Target, an HPt domain-containing protein from Treponema: MYLDKAAAMELVDGDMEIYMSLLETFIEAYEKDEAEIDRLKVLLNASAEAVLSDDVLRENVRKTAHKIKGSSYTVGANILGDSAKNIEKFLVEPSNIKSPANIELLDGFLAKFKENYANTLKEMKAVIA

Starting minibinder, 83 residues: MREFRRFLSRIEGITEQTEADLLGAFKIIFFPDEDPTAEDIREQIARLKRAERGMDPDDEEPDAVKRRRFVRALIRLLERHLQ

Co-folded model of the target and the binder:
């Protein structure tokens, strides 16, 4: 399950209308808010090679991963949150940035995040429908 | 932030101050530009708790109940960010 509704519902005292508003807010942020869409597209389309060689792109990817990690955990999307966390943790450690052996690892984290994002949004939309 | 404001507009009776406090909480939770400090989070919690204290706990109008629940939910979410 990409969306742990039971855990999220404890935070809202079982109020489904409030929970659905949080899910709508998440979907709006990443599908309707132009600035967040642009940042998300950078993360979703990033290659490890580009991220490791471009300090500006790397910081933008890190910031975006940090934001979506937090909003994911807030709505009970722990799988997506964990995949964003892996990207963020990788990028804050300077030794990871300097090691070419880590390109494959970061590519894996980026690919897993992309997969988890698509599946999580599908589940959120199913809850709202 | 546009969808946040649109959602809040569907809840009748939200004061301008309470709306601002809810939007501040949403920003900390969903769209922080930087990691919020524990002090930032505690200050936002205090603002929401003040808003909650200004509400009539015995008002059973559906929108009044929803306003109180939403303020409480955001307080709880912010407290979770403190760990």
């Amino acid at each position: 399950m990409y969306l742990d509704k039971a855990a999220a519902m404890e935070l809202v005292d079982g109020d489904m209308e409030i929970y659905m508003s949080l899910l709508e807010t998440f979907i709006e942020a990443y599908e309707k808010d132009e600035a967040e869409i642009d940042r998300l597209k950078v993360l979703l389309n990033a290659s490890a090679e580009a991220v490791l060689s471009d300090d500006v792109l790397r910081e933008n990817v890190r910031k975006t991963a940090h934001k979506i990690k937090g909003s994911s955990y807030t709505v009970g999307a722990n799988i997506l949150g964990d995949s964003a966390k892996n990207i963020e943790k990788f990028l804050v450690e300077p030794s990871n940035i300097k090691s070419p052996a880590n390109i494959e690892l970061l590519d894996g984290f980026l690919a897993k995040f992309k997969e988890n994002y698509a599946n999580t949004l599908k589940e959120m939309k199913a809850v709202i429908a | 932030m546009r969808e946040f404001r649109r959602f809040l507009s569907r809840i009748e009776g939200i004061t301008e101050q309470t709306e601002a406090d809810l939007l501040g909480a949403f920003k900390i939770i969903f769209f922080p530009d930087e990691d919020p400090t524990a002090e930032d989070i505690r200050e936002q919690i205090a603002r929401l708790k003040r808003a909650e204290r200004g509400m009539d706990p015995d008002d059973e109008e559906p929108d009044a109940v929803k306003r109180r629940r939403f303020v409480r939910a955001l307080i709880r979410l912010l407290e979770r960010h403190l760990q």

The site is a mostly helical face of the target. Leu11, Val12, Ile18, Leu22, Thr25, Ser71 and Thr74 offer nonpolar and small polar side chains, bordered by acidic Asp13, Asp15, Glu17, Glu24 and Glu28 and by Arg62, His66 and Lys67. The starting binder sets helix 1 against target Ser21 and Glu28, helix 2 against Leu22, Thr25, Ser71 and Thr74, and helix 4 along the stretch from Leu11 to Ile18. All structures and binding effects here are computed, and experiments might show otherwise. Mutations always refer to the binder, and each design is compared with the incumbent, the best design so far.

R10N+F31H leaves predicted affinity about the same. Binder position 10 has no stable target contact as either arginine or asparagine. In a binder loop, Phe31 rests on target Ala29 and Glu36, whereas histidine finds no lasting partner, which suggests that this packing contributes little in the starting pose. The starting design remains the incumbent.

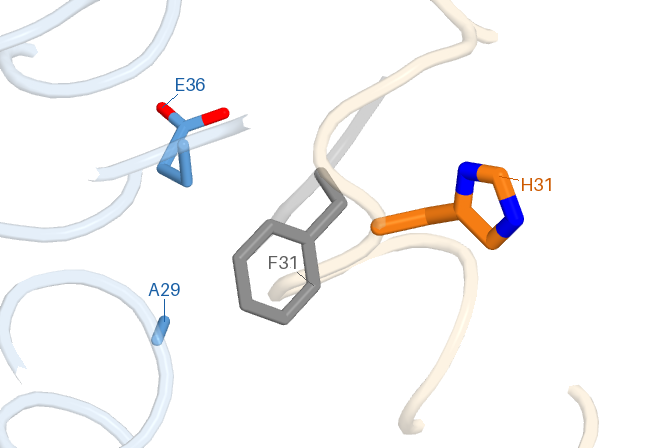
F31H beside target Ala29 and Glu36, with the old side chain in gray, the new one in orange and target residues in blue. Each close-up shows one of several predicted models, with close polar atoms joined by dashes; only those that persist from model to model count as bonds in the text.

D35E increases predicted affinity and becomes the incumbent. The binder's loop residue Asp35 only grazes target His66. Glutamate, longer by one methylene, lies against His66, hydrogen-bonds to it and forms a salt bridge with target Arg62. The charge is unchanged, so reach is the likely benefit. Nearby, binder Phe30 gains a backbone hydrogen bond to target Lys67, and binder Phe31 settles against target Glu28 and Asp33.

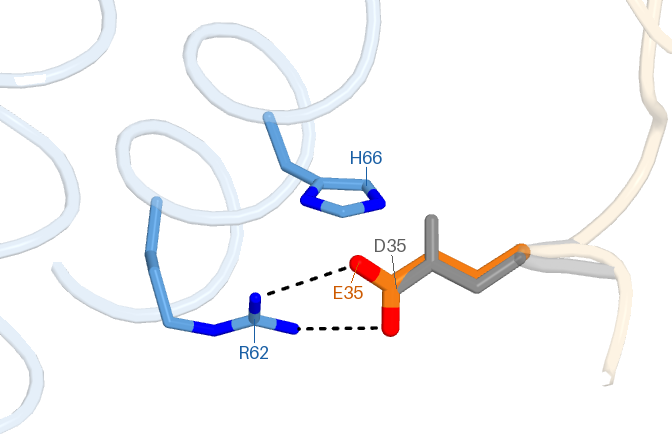
D35E with target Arg62 and His66, the old binder superimposed on the new pose.

With F70V+L77I, predicted affinity increases greatly, and both helix 4 mutations are carried forward. Val70 makes lighter contact with target Ile18 than phenylalanine does, while Ile77 meets target Leu22 and Thr74 just as leucine does. The contacts do not explain the gain. Less bulk may let the helix seat better, but neither mutation is tested alone.

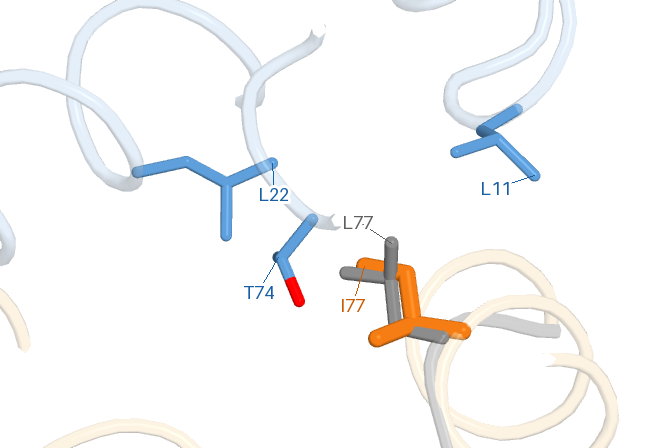
L77I with target Leu11, Leu22 and Thr74.

E3L+F4Y decreases predicted affinity sharply. In binder helix 1, Leu3 touches target Glu28 and Ala29 but cannot keep the salt bridge that Glu3 makes to target Lys32. Tyr4 loses the faint contact of Phe4 with target Ser21 and Thr25. The backbone hydrogen bonds from binder residues 1 to 3 to target Glu28 also disappear, suggesting that the pair unseats the start of the helix.

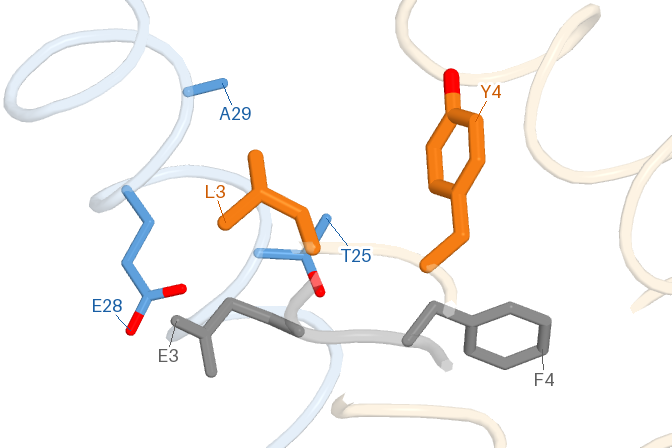
E3L+F4Y with target Thr25, Glu28 and Ala29, the old binder superimposed on the new pose.

Predicted affinity decreases with R2A. Binder residue 2 makes a backbone hydrogen bond to target Glu28 with either side chain, so direct contacts leave the result unexplained. One possibility is that arginine's positive charge helps at a distance beside this acidic part of the target.

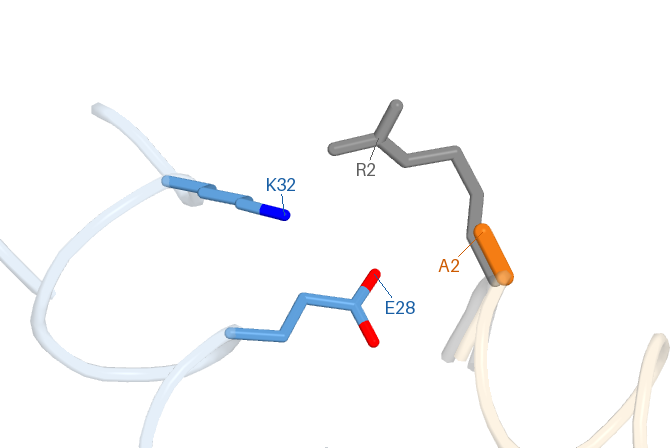
R2A with target Glu28 and Lys32.

F30I+E35Q brings a large decrease in predicted affinity. From binder helix 2, Phe30 spans target Leu22, Thr25, Phe26, Ser71 and Val75, while the shorter, branched isoleucine reaches only Thr25. Binder Gln35 still engages target His66 but lacks the charge for a salt bridge with Arg62. Lost packing, the lost ion pair or both could be responsible.

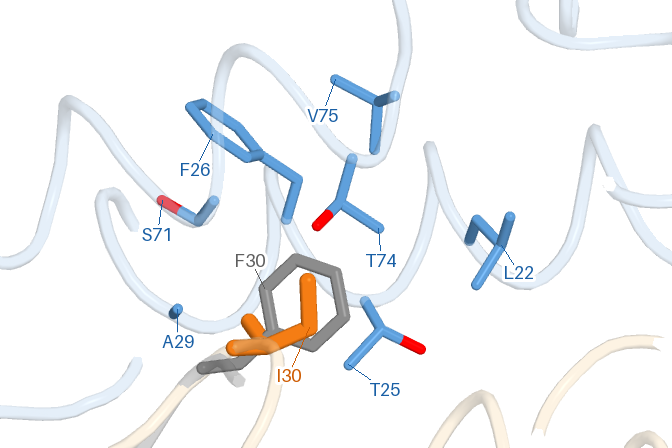
F30I with target Leu22, Thr25, Phe26, Ala29, Ser71, Thr74 and Val75.

For F30L+E35D, predicted affinity decreases steeply. Binder Leu30 touches target Thr25, Ser71 and Thr74 but misses Leu22, Phe26 and Val75, the hydrophobic partners of the ring. Binder Asp35 hydrogen-bonds to target His66 without bridging to Arg62. Since E35D undoes an earlier gain, it probably accounts for part of the loss.

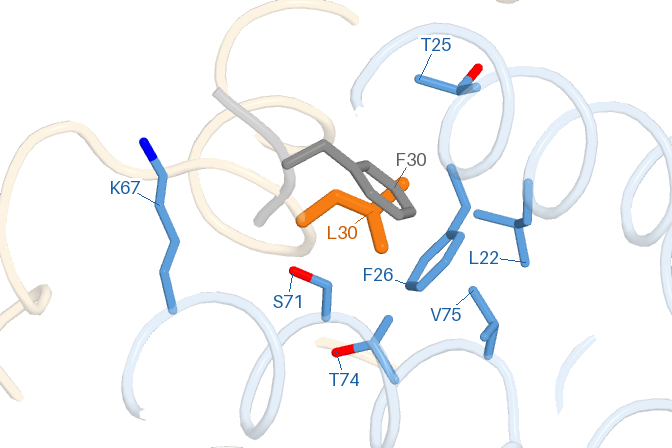
F30L with target Leu22, Thr25, Phe26, Lys67, Ser71, Thr74 and Val75.

R69L leaves predicted affinity essentially unchanged and is not kept. In binder helix 4, leucine lies against target Asp13 and Asp15 as arginine does, but gives up the salt bridge to Asp15. That bridge appears dispensable, as ion pairs often are where water competes for both charges.

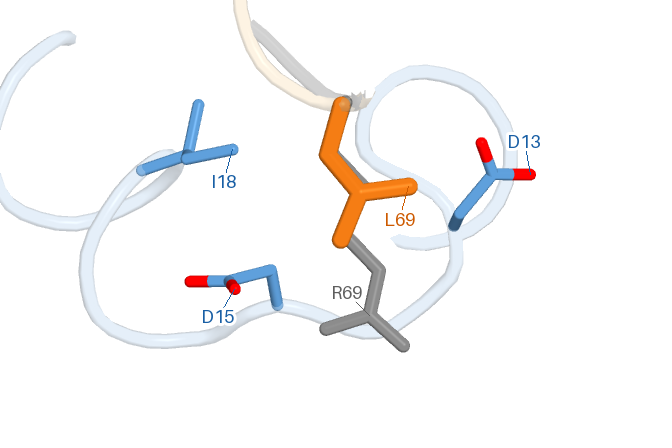
R69L with target Asp13, Asp15 and Ile18.

A73M decreases predicted affinity. Ala73 in binder helix 4 sits on target Val12, and methionine extends to Leu11, Ile18 and Leu22 as well. Elsewhere, however, binder Phe30 loses target Phe26, and binder Phe31 loses target Glu28 and Asp33. The larger side chain may act as a wedge, adding local contact at the expense of the overall fit.

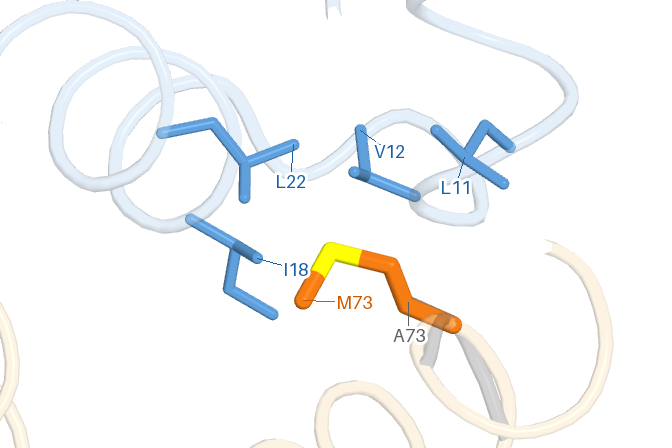
A73M with target Leu11, Val12, Ile18 and Leu22.

With F4I+F7R, predicted affinity holds roughly steady, and the incumbent stays. Binder Ile4 only brushes the target, much like Phe4. At position 7 in helix 1, ring packing against target Glu17, Ile18 and Ser21 gives way to hydrogen bonds with Ser21 and Thr25 and a salt bridge with Glu24. The polar contacts may compensate for the lost packing.

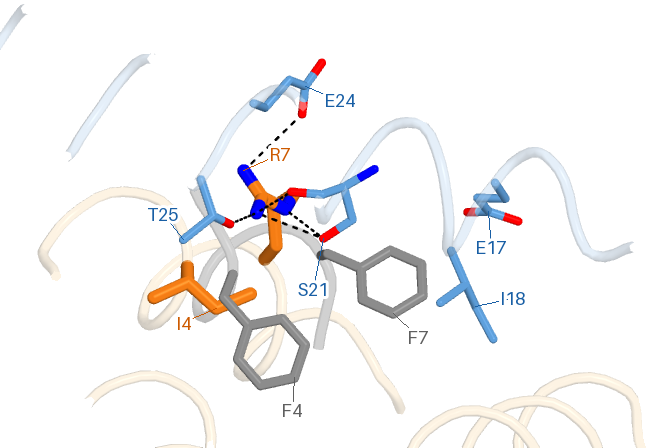
F4I+F7R with target Glu17, Ile18, Ser21, Glu24 and Thr25.

F26I+R69K produces a large increase in predicted affinity and becomes the incumbent. In binder helix 2, Ile26 only skims target Leu22 and Thr25, where phenylalanine presses against them. Binder Lys69 stays beside target Asp13 without the bridge to Asp15, and binder Phe4 now rests on target Ser21. Contacts mostly thin out, so they do not account for the gain. Relief of crowding is plausible, but credit cannot be assigned to either mutation.

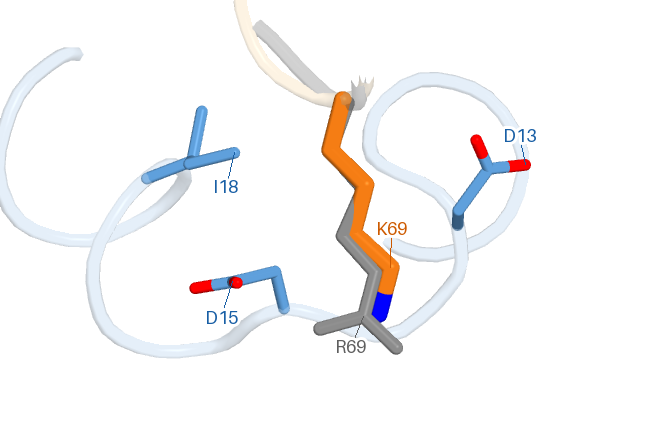
R69K with target Asp13, Asp15 and Ile18.

Predicted affinity decreases for I29T+F30L. In binder helix 2, the smaller, more polar Thr29 scarcely reaches target Ser71 and Thr74, which Ile29 covers. Leu30 picks up target Thr74 but loses target Phe26 and the backbone hydrogen bond to Lys67. The bridge from binder Glu35 to target Arg62 also goes, so looser helix packing may disturb the adjoining loop.

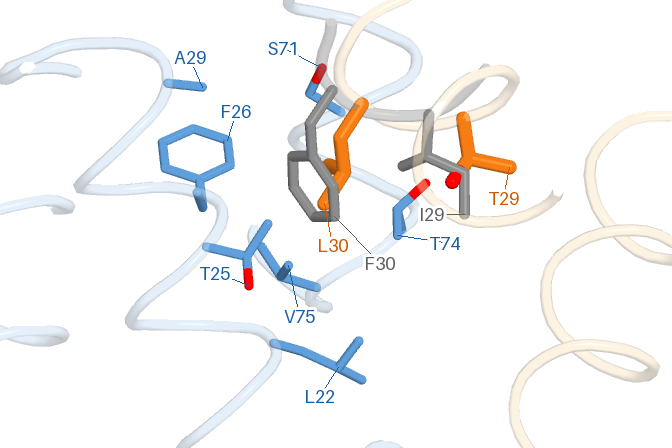
I29T+F30L with target Leu22, Thr25, Phe26, Ala29, Ser71, Thr74 and Val75.

F7N+E35S decreases predicted affinity. Binder Asn7 hydrogen-bonds to target Ser21 and Glu24 but no longer covers Glu17 and Ile18. Binder Ser35, short and neutral, loses target Arg62 and hardly meets His66. The single mutation D35E makes position 35 a likely contributor, though position 7 may share the cost.

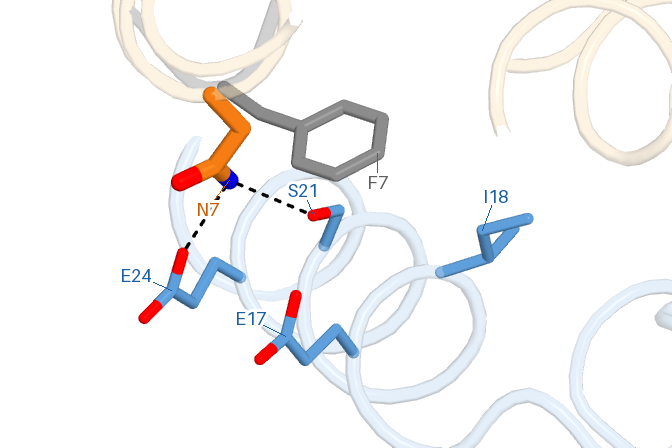
F7N with target Glu17, Ile18, Ser21 and Glu24.

E3H+F7W makes no appreciable difference to predicted affinity and is set aside. Binder His3 keeps the backbone hydrogen bond to target Glu28, dropping both the salt bridge to Lys32 and a like-charge approach to Glu24, changes that may cancel. Binder Trp7 preserves the ring's packing on target Glu17, Ile18 and Ser21 and adds a hydrogen bond to Glu17.

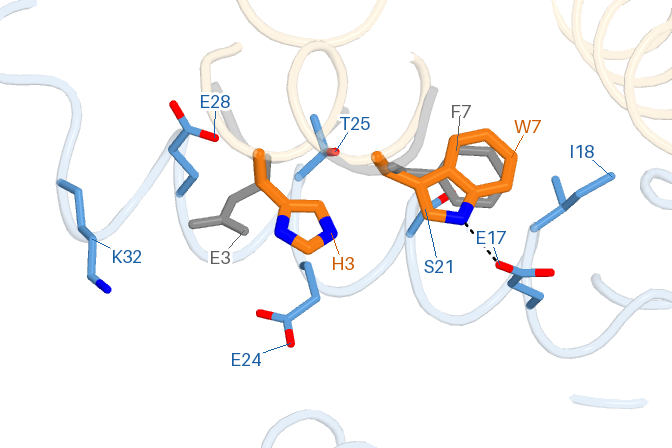
E3H+F7W with target Glu17, Ile18, Ser21, Glu24, Thr25, Glu28 and Lys32.

With F4Q+R80G, predicted affinity decreases greatly. Binder position 4 loses target Ser21, position 80 loses target Leu11, and neither new residue finds a stable partner. As with E3L+F4Y, the backbone hydrogen bonds from binder Met1 and Arg2 to target Glu28 vanish. A displaced helix 1 could explain the result, as could glycine destabilizing helix 4.

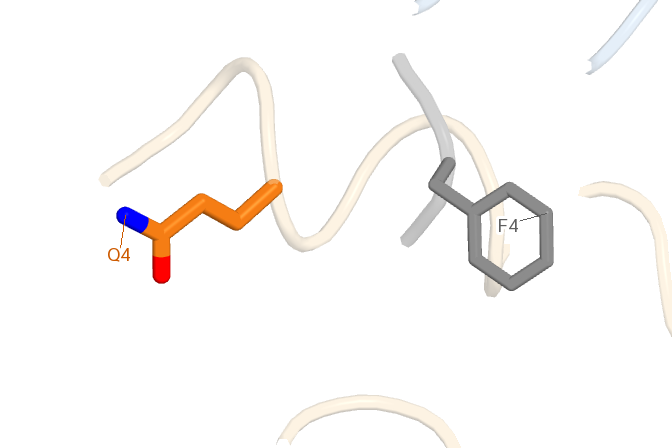
F4Q, the old binder superimposed on the new pose, with no target residue near enough to draw.

E12R+R80Q leaves predicted affinity about level, and the incumbent stands. Binder position 12 lies in a loop and has no persistent target contact with either charge. Gln80 trades arginine's packing on target Leu11 for glancing contacts with Leu11, Tyr73 and Thr74, suggesting that arginine itself is not required there.

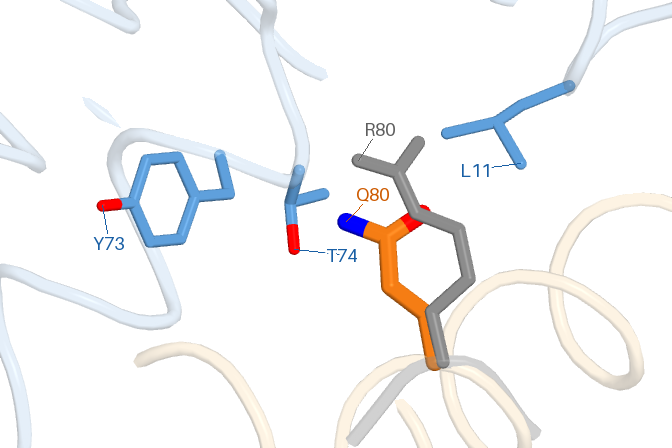
R80Q with target Leu11, Tyr73 and Thr74.

Predicted affinity is nearly unchanged by R76N, which is not carried forward. Arg76 in binder helix 4 lies on target Leu11, hydrogen-bonds to its backbone and forms a salt bridge with Asp13. Asparagine retains only a light touch on Leu11. The contacts would suggest a loss, but the cost of desolvating and ordering arginine may offset its bonds.

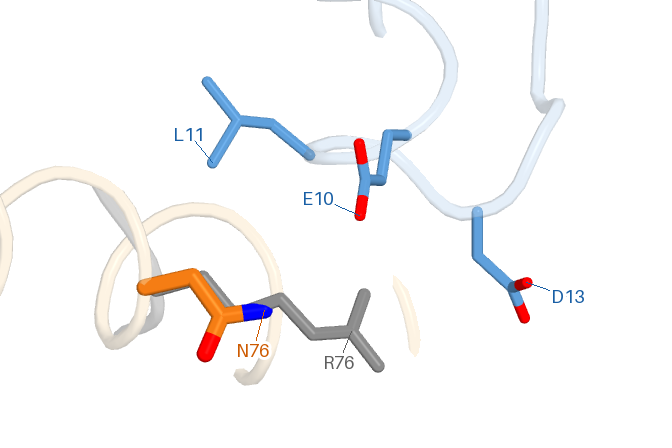
R76N with target Glu10, Leu11 and Asp13.

I26L+I29Y decreases predicted affinity by a wide margin. Binder Leu26 sits more firmly on target Thr25 than isoleucine does. Tyr29 replaces close packing on target Ser71 and Thr74 with marginal contacts spread over target Tyr30, Lys67, Ser71 and Thr74. The ring may be too bulky to seat here, although the two mutations are not separated.

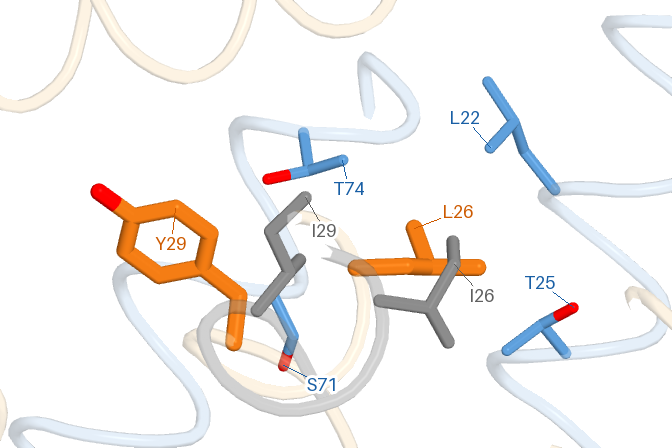
I26L+I29Y with target Leu22, Thr25, Ser71 and Thr74.

The best design overall carries F26I+D35E+R69K+F70V+L77I. Its predicted affinity is far higher than that of the start, and its interface is modelled with confidence.

Final sequence: MREFRRFLSRIEGITEQTEADLLGAIKIIFFPDEEPTAEDIREQIARLKRAERGMDPDDEEPDAVKRRKVVRALIRILERHLQ

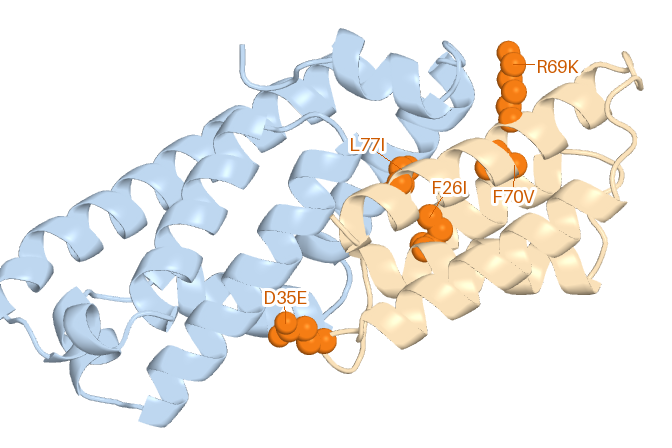
The whole final complex, with the target in pale blue, the binder in pale orange and side chains that differ from the start as orange spheres.

Against this target, the predictions favor a binder anchored by helix 2 and the following loop. The clearest preference is for glutamate at binder position 35, long enough and suitably charged to engage target Arg62 and His66. Binder Phe30 supplies an aromatic ring against target Thr25, Phe26 and Ser71, and binder Ile29 a medium-sized hydrophobic group against target Ser71 and Thr74. Every design replacing either has lower predicted affinity, though each also carries another mutation.

Around that anchor, the predictions favor compact nonpolar side chains: binder Ala73 against target Val12, Val70 against target Ile18, Ile77 against target Thr74, and Ile26 near target Leu22 and Thr25. Of these, only the preference for alanine over methionine is isolated. In binder helix 1, they favor keeping Arg2, a nonpolar residue at position 4 and the backbone hydrogen bonds to target Glu28. Binder position 7 accepts tryptophan or arginine in the pairs tried, and the salt bridges from positions 69 and 76 to target Asp15 and Asp13 appear optional.

The changes to avoid in the binder are shortening or neutralizing Glu35, adding bulk at position 73 and, on the evidence of paired mutations, removing the Phe30 ring, placing tyrosine at 29, placing glycine at 80 or pulling the start of helix 1 away from target Glu28.